# Mutating a nanobody against an Orbiliaceae HMA domain

An arginine projects from a helix of the target, an HMA domain-containing protein from Orbiliaceae, and in the starting model acidic side chains from separate nanobody loops converged on it. Every structure and binding effect described here was computed, not measured.

Target sequence: MSKEYGFEAEMSCSGCSGAIEKVLSRWKERQHNFLEYATDLTTKTVTVTAPESLSAKDIHDKIDNVKNVSSAWEVLADGTKKYYQFKPGQIGEPYLE

Starting nanobody: QVQLQESGGGLVQAGGSLRLSCAASGTDDIIIIMGWYRQAPGKERELVASIAYNGKTYYADSVKGRFTISRDNAKNTVYLQMNSLKPEDTAVYYCAVNLETATISSENYPYWGQGTQVTVSS

The two are predicted to dock like this:
């Protein structure tokens, strides 16, 4: 089973998104996971589909060491977003609505 | 295979300054953490300062306010500006890098330089 996540990160140019994609590509190749990812410079968003064995914290930490992450969420089956509590560089527990 | 080329060590009087450089080559991957370690005779190796690709830094308490770490991501080069040097700063300084991930303060790095001697005379 896999989950879909979104992360807002500091991406001002293609070089910034390229660095994030390189790190995620290396992680996918070396871990042999069904990791899928994309970056969007317009929304400054990284989307990641990952197996349940990877936590939101694991994914956050990979991205954050490259470019600071300011927001994170899980995309639920009905398309709604479950946001994580956030301090700079530190991802917390998900919100309950 | 990552290769590290260190430079900038030497002999300096107490109160003086030195700037260390370390250029990484041999990889197209993003180097996530770059750092400087030192080892004085009879002592264990200790982390001096490290810096992540995003610019986040760590400093050992003994060097805060005197040393500044920086990096140039385009050149894969890390620098250590060492000011107000003291005799206890005398050590071999090693560059180290991690391509995967590491806590910014980790002592477990897979790639190390040969080391450069810094000697601070009183």
């Amino acid at each position: 089973m896999s989950k879909e996540y979104g992360f807002e990160a500091e991406m001002s140019c293609s070089g910034c998104s390229g660095a994030i994609e390189k790190v995620l590509s290396r992680w996918k190749e070396r871990q042999h996971n069904f990791l899928e990812y994309a970056t969007d410079l317009t929304t400054k968003t990284v989307t990641v589909t990952a197996p349940e064995s990877l936590s939101a914290k694991d994914i956050h930490d990979k991205i954050d060491n490259v470019k600071n992450v300011s927001s994170a969420w899980e995309v639920l089956a009905d398309g709604t977003k479950k946001y994580y509590q956030f301090k700079p560089g530190q991802i917390g527990e998900p919100y309950l609505e | 295979q990552v290769q590290l080329q260190e430079s900038g060590g030497g002999l300096v009087q107490a109160g003086g300054s030195l700037r260390l450089s370390c250029a990484a080559s041999g990889t197209d991957d993003i180097i996530i953490i770059m750092g400087w370690y030192r080892q004085a005779p009879g002592k264990e190796r200790e982390l001096v300062a490290s810096i992540a690709y995003n610019g986040k830094t760590y400093y050992a308490d003994s060097v805060k306010g005197r040393f500044t770490i920086s990096r140039d991501n385009a050149k894969n080069t890390v620098y250590l500006q060492m000011n107000s040097l003291k005799p206890e700063d005398t050590a071999v300084y090693y560059c180290a890098v991690n391509l995967e991930t590491a806590t910014i303060s980790s002592e477990n790095y897979p790639y190390w330089g040969q080391g450069t001697q810094v000697t601070v005379s009183s």

Numbering is sequential along each chain and follows no antibody scheme. The arginine, Arg26, paired with the binder's Asp29 in CDR1 and Glu100 in CDR3. Nearby, the target's Ala19, Val23 and Val66 offered a hydrophobic patch, bordered by Asn65.

## Trial 1: tyrosine 53 to histidine, asparagine 54 to phenylalanine

In CDR2, Tyr53 rested against the target's Ala19 and Val66, while Asn54 hydrogen-bonded to the target's Asn68 and the backbone of Asp64 and Asn65. The double mutant was predicted to bind far less strongly than the starting design. It could not be placed reliably, and neither mutation could be blamed alone.

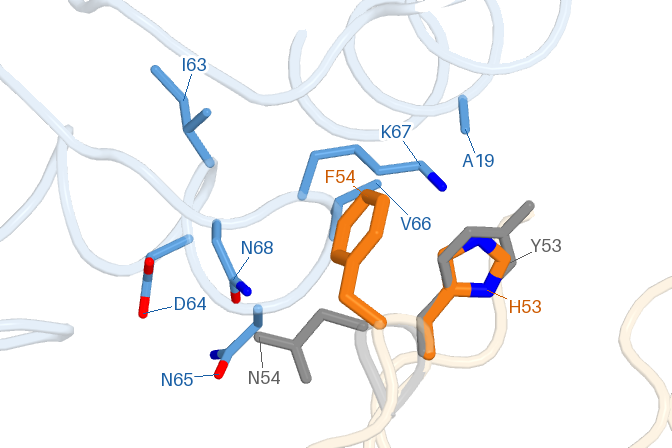
Histidine 53 and phenylalanine 54 are overlaid on the earlier pose near target Ala19 and Ile63 to Asn68, with old side chains gray, new ones orange and target residues blue. The close-ups each come from a single predicted structure, whose polar contacts are dashed; the text counts only contacts that most of the models share.

## Trial 2: tyrosine 53 to lysine

Here only the tyrosine against target Ala19 and Val66 was replaced. The model estimated that lysine greatly diminished binding. No dependable pose emerged, perhaps because a flexible, charged side chain suits that nonpolar surface poorly.

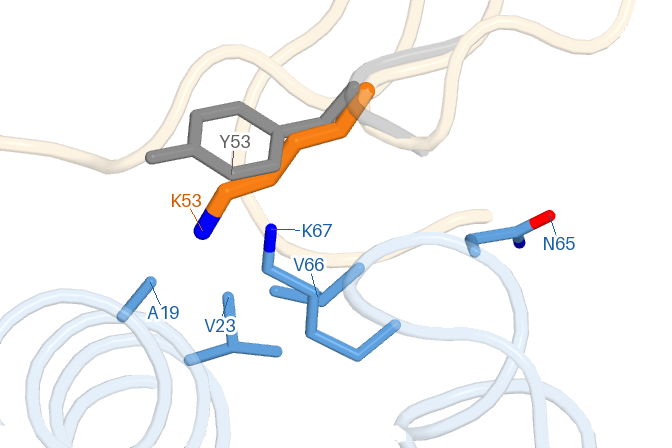
Tyrosine 53 to lysine is overlaid on the earlier pose, beside target Ala19, Val23 and Val66.

## Trial 3: tyrosine 53 to methionine

Methionine was tried in place of the same ring on target Ala19 and Val66; binding dropped, according to the model. The pose was again uncertain, but the penalty was smaller than with lysine, suggesting that hydrophobic bulk partly substituted for tyrosine.

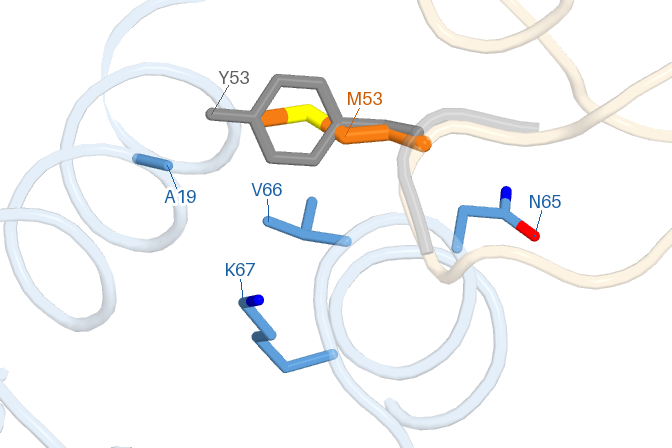
Tyrosine 53 to methionine is shown with target Ala19, Asn65 and Val66.

## Trial 4: tyrosine 53 to asparagine

The ring contacting target Ala19 and Val66 next became a small amide. In the prediction, this variant seemed to bind much less strongly than the starting design. Its placement was unresolved; asparagine was probably too short and polar to cover the patch.

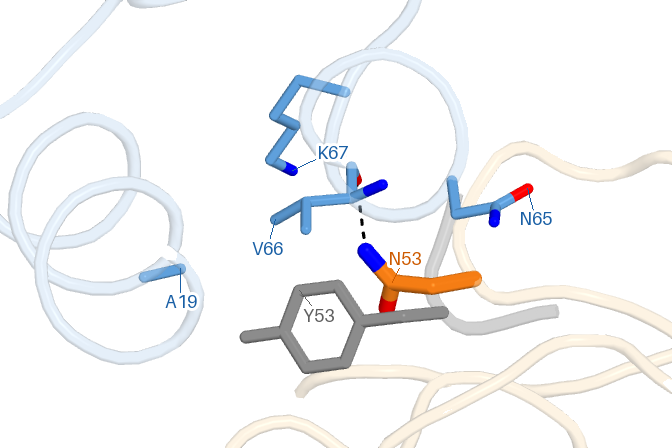
Tyrosine 53 to asparagine appears beside target Ala19, Asn65 and Val66.

## Trial 5: tyrosine 53 to phenylalanine, leucine 99 to glutamate

Tyr53 lay on target Ala19 and Val66, and Leu99 in CDR3 leaned on target Arg26. By the model's estimate, mutating both diminished binding.

Phenylalanine kept the ring's contacts. Glu99 formed a salt bridge with target Arg30, and the binder's other acids rearranged: Asp28 gained Arg26, Asp29 gained Arg30, and Glu100 lost Arg26. The added ion pairs brought no net benefit, but the cost could have come from either mutation.

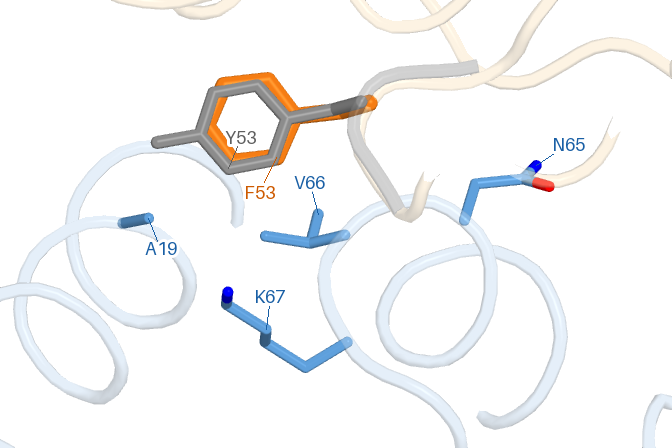
Tyrosine 53 to phenylalanine is shown with target Ala19, Asn65 and Val66.

## Trial 6: proline 110 to glutamate

Pro110 in CDR3 had no persistent contact with the target. Glutamate was tried there, and modelled binding held about steady. It found no lasting partner either, which probably explained the indifference, and the starting design was retained.

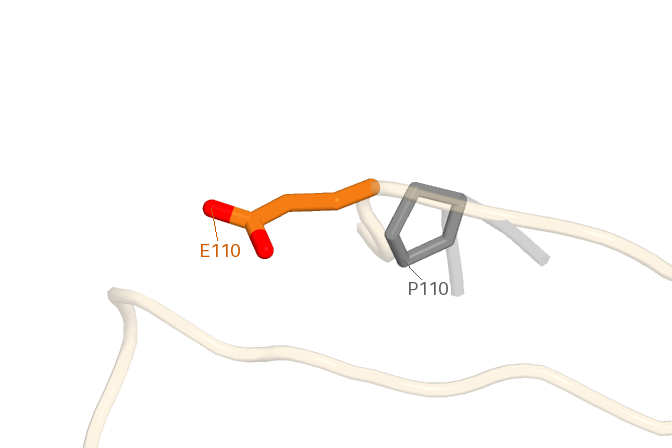
Proline 110 to glutamate is shown with no target residue near enough to draw.

## Trial 7: threonine 101 to alanine

Thr101 in CDR3 only grazed the target's Lys62. The alanine variant was predicted to bind more strongly and became the best design so far. Its backbone hydrogen-bonded to target Asn65, so removing the branched side chain may have let the loop settle closer.

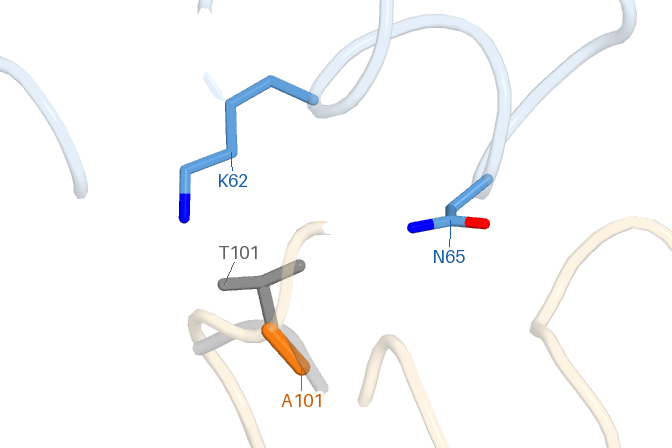
Threonine 101 to alanine appears beside target Lys62 and Asn65.

## Trial 8: tyrosine 111 to leucine

Tyr111, late in CDR3, made no regular contact with the target. The model estimated that leucine diminished binding relative to the Ala101 design. Leucine made no regular contact either, so the interface did not explain the loss; the ring may have supported the loop's shape.

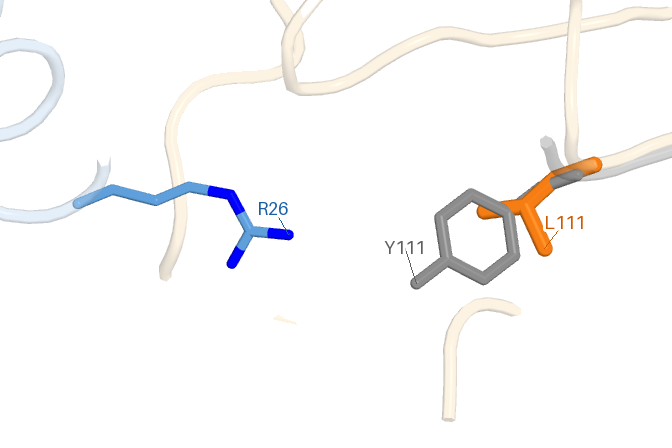
Tyrosine 111 to leucine is shown with target Arg26.

## Trial 9: glutamate 100 to aspartate

The binder's Glu100 formed salt bridges with target Arg26 and Arg30, a hydrogen bond to Gln31, and another from its backbone to Lys62. Aspartate was tried; computed binding rose, and the mutation was carried forward with Ala101.

Asp100 gave up Gln31 but kept the rest. A shorter acid has less conformational freedom to lose, which may have made the same ion pairs cheaper to form.

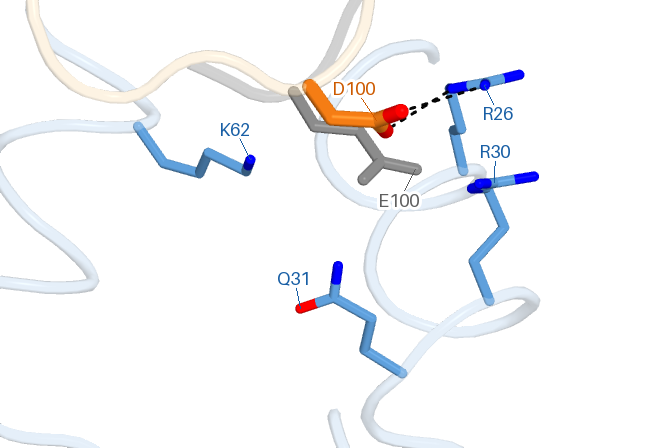
Glutamate 100 to aspartate is shown among target Arg26, Arg30, Gln31 and Lys62.

## Trial 10: isoleucine 30 to valine

Ile30 in CDR1 nestled against the target's Ala19, Lys22 and Val23. The valine variant was expected to bind about as strongly as the best design so far. It touched the same residues, suggesting that isoleucine's extra carbon added little, and Ile30 stayed.

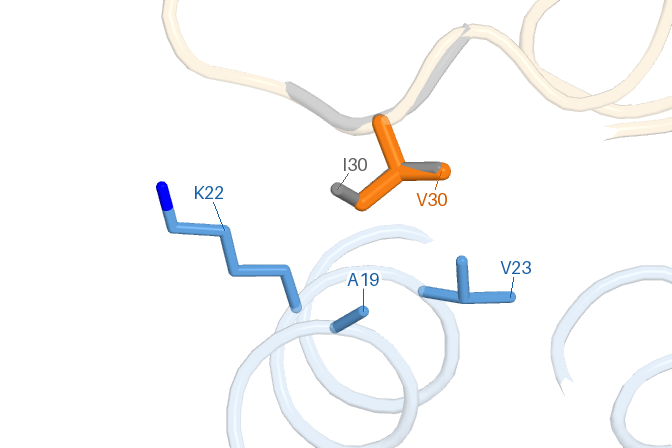
Isoleucine 30 to valine appears against target Ala19, Lys22 and Val23.

## Trial 11: aspartate 29 to glutamate

The binder's Asp29 lay against target Arg26 and paired with its charge. The model estimated that lengthening it sharply diminished binding.

Glu29 kept Arg26 and also reached target Arg30, but the binder's Leu99 lost its packing against Arg26. The longer acid may have disturbed the fit around that arginine by more than a new salt bridge could repay.

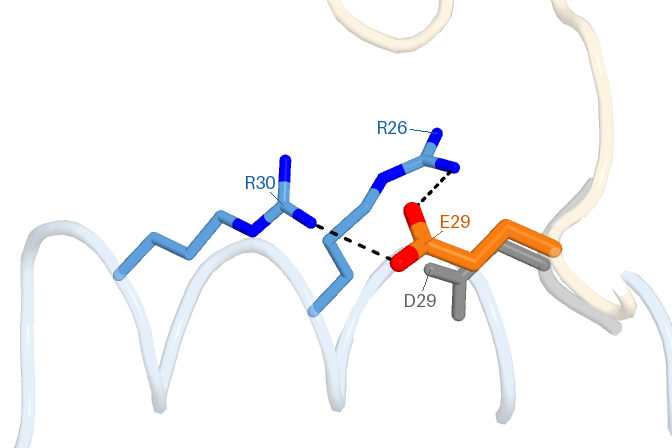
Aspartate 29 to glutamate is shown with target Arg26 and Arg30.

## Trial 12: isoleucine 30 to methionine

Methionine was tried where Ile30 met target Ala19, Lys22 and Val23; predicted binding fell steeply. Those contacts survived and the binder's Asp29 gained a salt bridge to target Arg30, but Asp100 lost its backbone bond to target Lys62. Since valine was tolerated, the site probably preferred a compact, branched side chain, with a longer one shifting the nanobody.

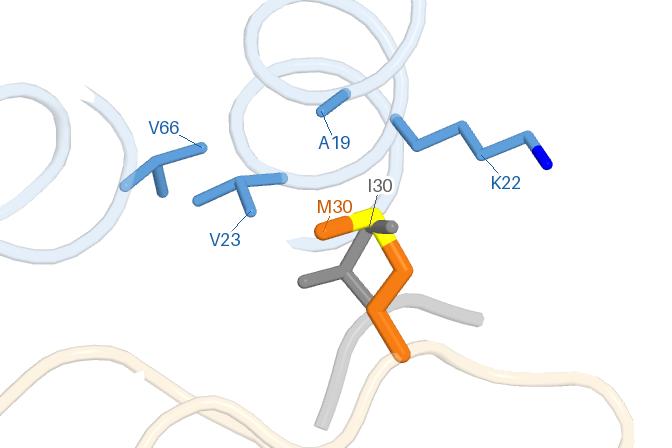
Isoleucine 30 to methionine appears among target Ala19, Lys22, Val23 and Val66.

## Trial 13: isoleucine 32 to phenylalanine

In the best design so far, Ile32 of CDR1 touched target Val23 and Asn65. The phenylalanine variant was computed to bind far less strongly. The model found no convincing arrangement for it, plausibly because the rigid ring was too large for the space.

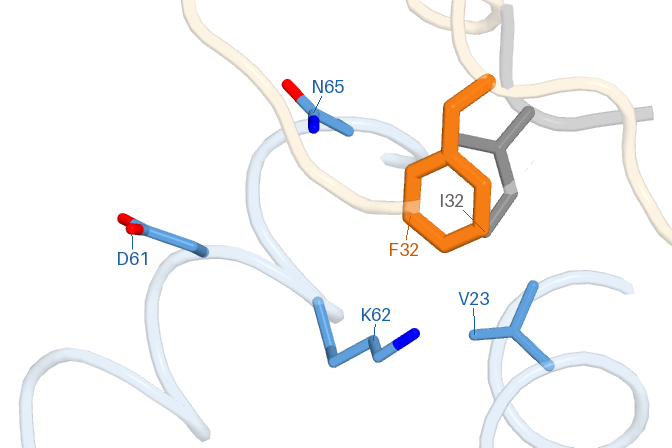
Isoleucine 32 to phenylalanine is shown near target Val23, Lys62 and Asn65.

## Trial 14: aspartate 100 to glutamine

The binder's Asp100 bridged target Arg26 and Arg30 while its backbone bonded to Lys62. By the model's estimate, glutamine greatly diminished binding.

Gln100 kept the backbone bond and reached target Gln31, but its salt bridges were gone and Leu99 came off target Arg26. The binder's Asp28 and Asp29 picked up Arg26 and Arg30, respectively, without rescuing it. Negative charge therefore seemed to matter specifically at position 100.

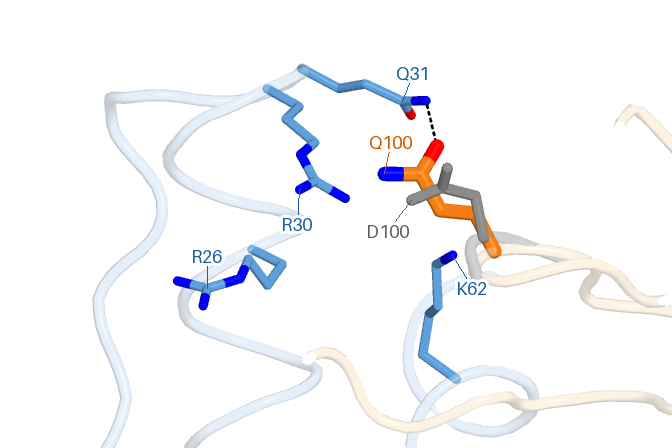
Aspartate 100 to glutamine appears among target Arg26, Arg30, Gln31 and Lys62.

## Trial 15: asparagine 54 to histidine, aspartate 100 to tyrosine

Asn54 hydrogen-bonded to target Asp64, Asn65 and Asn68, and Asp100 held the target's arginines. Aromatic residues were tried at both positions; modelled binding dropped heavily. No trustworthy pose remained. Either ring could have disrupted a closely fitted polar network, and the trial did not separate them.

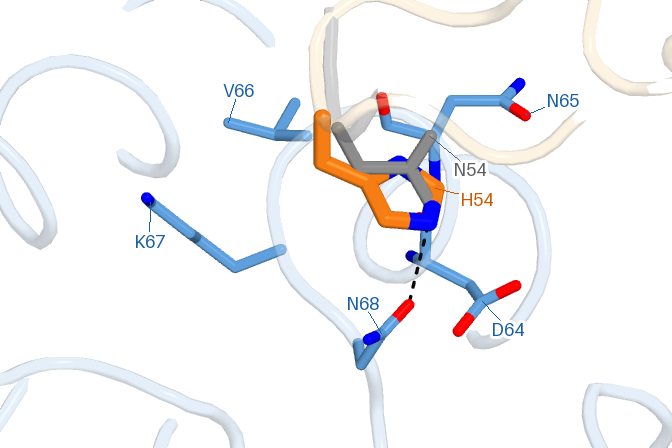
Asparagine 54 to histidine is shown beside target Asp64 to Asn68.

## Trial 16: aspartate 28 to asparagine, alanine 102 to valine

Both residues used their backbones for hydrogen bonds, Asp28 in CDR1 to target Lys22 and Ala102 in CDR3 to target Asn65. The double mutant was predicted to bind more strongly than the best design so far, and both mutations were kept.

The backbone bonds persisted, and Val102 added packing against target Asp61 and Lys62. That was a plausible source of the gain, although this trial alone could not assign it.

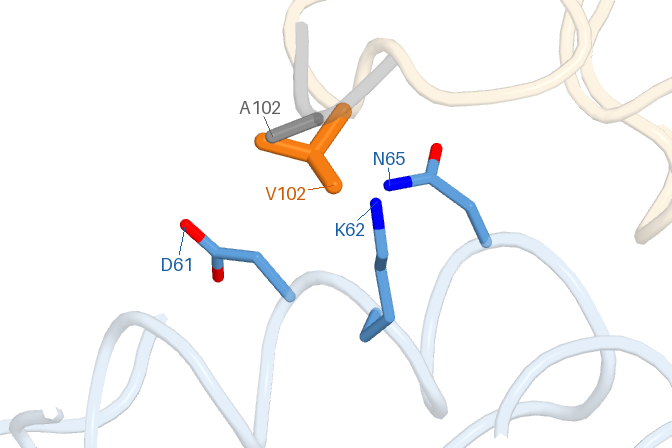
Alanine 102 to valine appears with target Asp61, Lys62 and Asn65.

## Trial 17: asparagine 28 to aspartate, valine 102 to threonine

Asn28 bonded to target Lys22, while Val102 contacted target Asp61, Lys62 and Asn65. The model estimated that these mutations left binding essentially unchanged, and they were not adopted. The contacts were preserved, probably because position 28 acted through its backbone and threonine closely matches valine in shape.

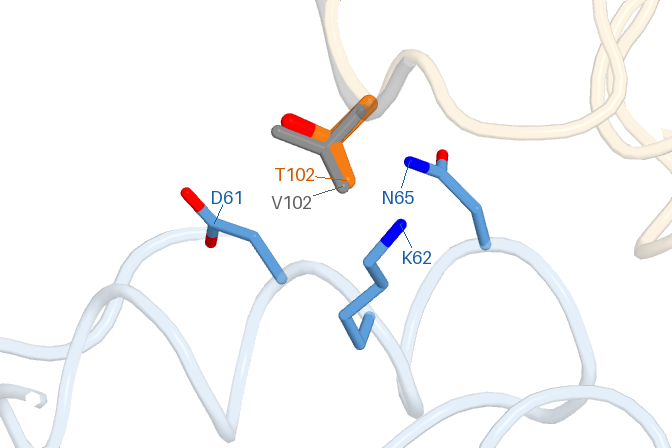
Valine 102 to threonine is shown with target Asp61, Lys62 and Asn65.

## Trial 18: aspartate 100 to threonine, valine 102 to isoleucine

By now Asp100 paired with target Arg26 but not Arg30, and Val102 lay on target Asp61 and Lys62. Threonine and isoleucine were tried together; binding fell sharply in the model.

Thr100 kept the backbone bond to target Lys62 and touched Arg30 but made no salt bridge, and Leu99 lost target Arg26. Ile102 extended its packing to target Asn65 but lost the hydrogen bond there. The missing charge echoed the glutamine result, though the bulkier isoleucine may also have contributed.

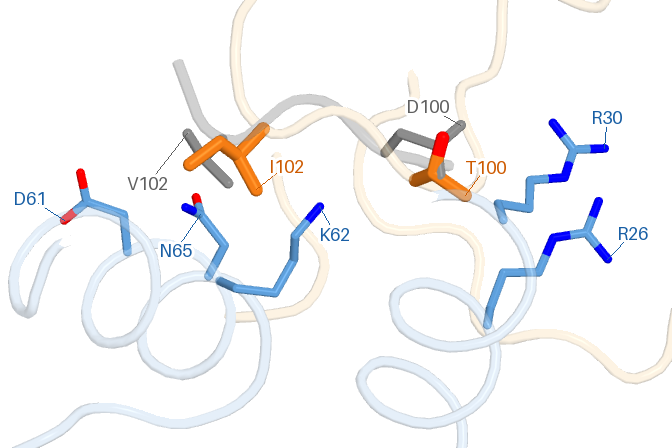
Aspartate 100 to threonine and valine 102 to isoleucine appear with target Arg26, Arg30, Asp61, Lys62 and Asn65.

## Trial 19: valine 102 to threonine

Val102, resting on target Asp61 and Lys62 and bonded to Asn65, was now mutated alone. The variant was predicted to bind about as strongly as the best design so far, so valine stayed.

Threonine made the same contacts. Since it fared alike with aspartate or asparagine at position 28, the gain in trial 16 probably came mainly from filling out position 102.

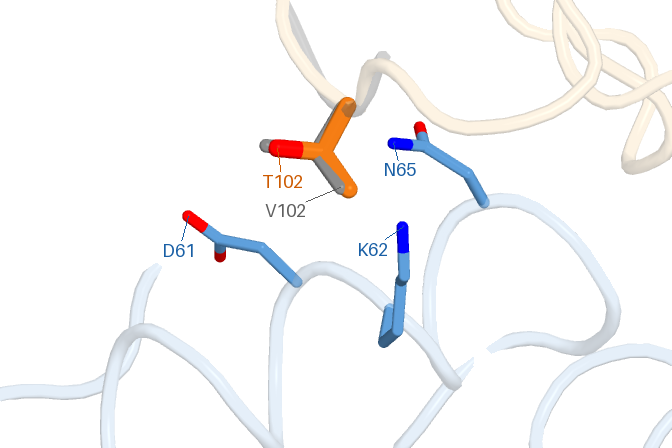
Valine 102 to threonine appears beside target Asp61, Lys62 and Asn65.

## The resulting design

The best design overall came from trial 16 and carried aspartate 28 to asparagine, glutamate 100 to aspartate, threonine 101 to alanine and alanine 102 to valine. It was predicted to bind far better than the start, with moderate confidence in the interface.

Final nanobody: QVQLQESGGGLVQAGGSLRLSCAASGTNDIIIIMGWYRQAPGKERELVASIAYNGKTYYADSVKGRFTISRDNAKNTVYLQMNSLKPEDTAVYYCAVNLDAVTISSENYPYWGQGTQVTVSS

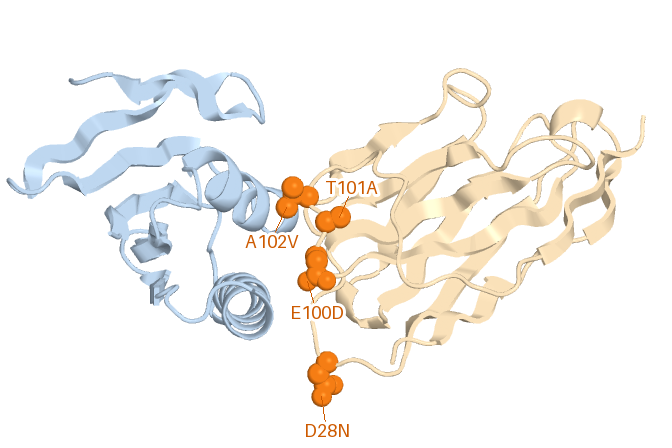
The whole final complex is shown with the target pale blue, the binder pale orange and the mutated side chains as orange spheres.

## What this target wants from a binder

Around target Arg26, the predictions favored short acids at binder positions 29 and 100, with Leu99 packed alongside. Over the hydrophobic patch they favored isoleucine or valine at 30, isoleucine at 32 and tyrosine at 53. Asn54 supplied hydrogen bonds around target Asn65, although it was never mutated alone. In CDR3, alanine at 101 and a small branched residue at 102, valine or threonine, suited the target helix bearing Asp61, Lys62 and Asn65.

The predictions argued against lengthening the acid at 29, neutralizing 100, putting longer or bulkier side chains at 30 or 32, and replacing Tyr53. Tyr111 also seemed worth keeping despite its lack of steady contact. Several variants gained salt bridges yet lost predicted binding, so the models favored a snug fit over additional ion pairs.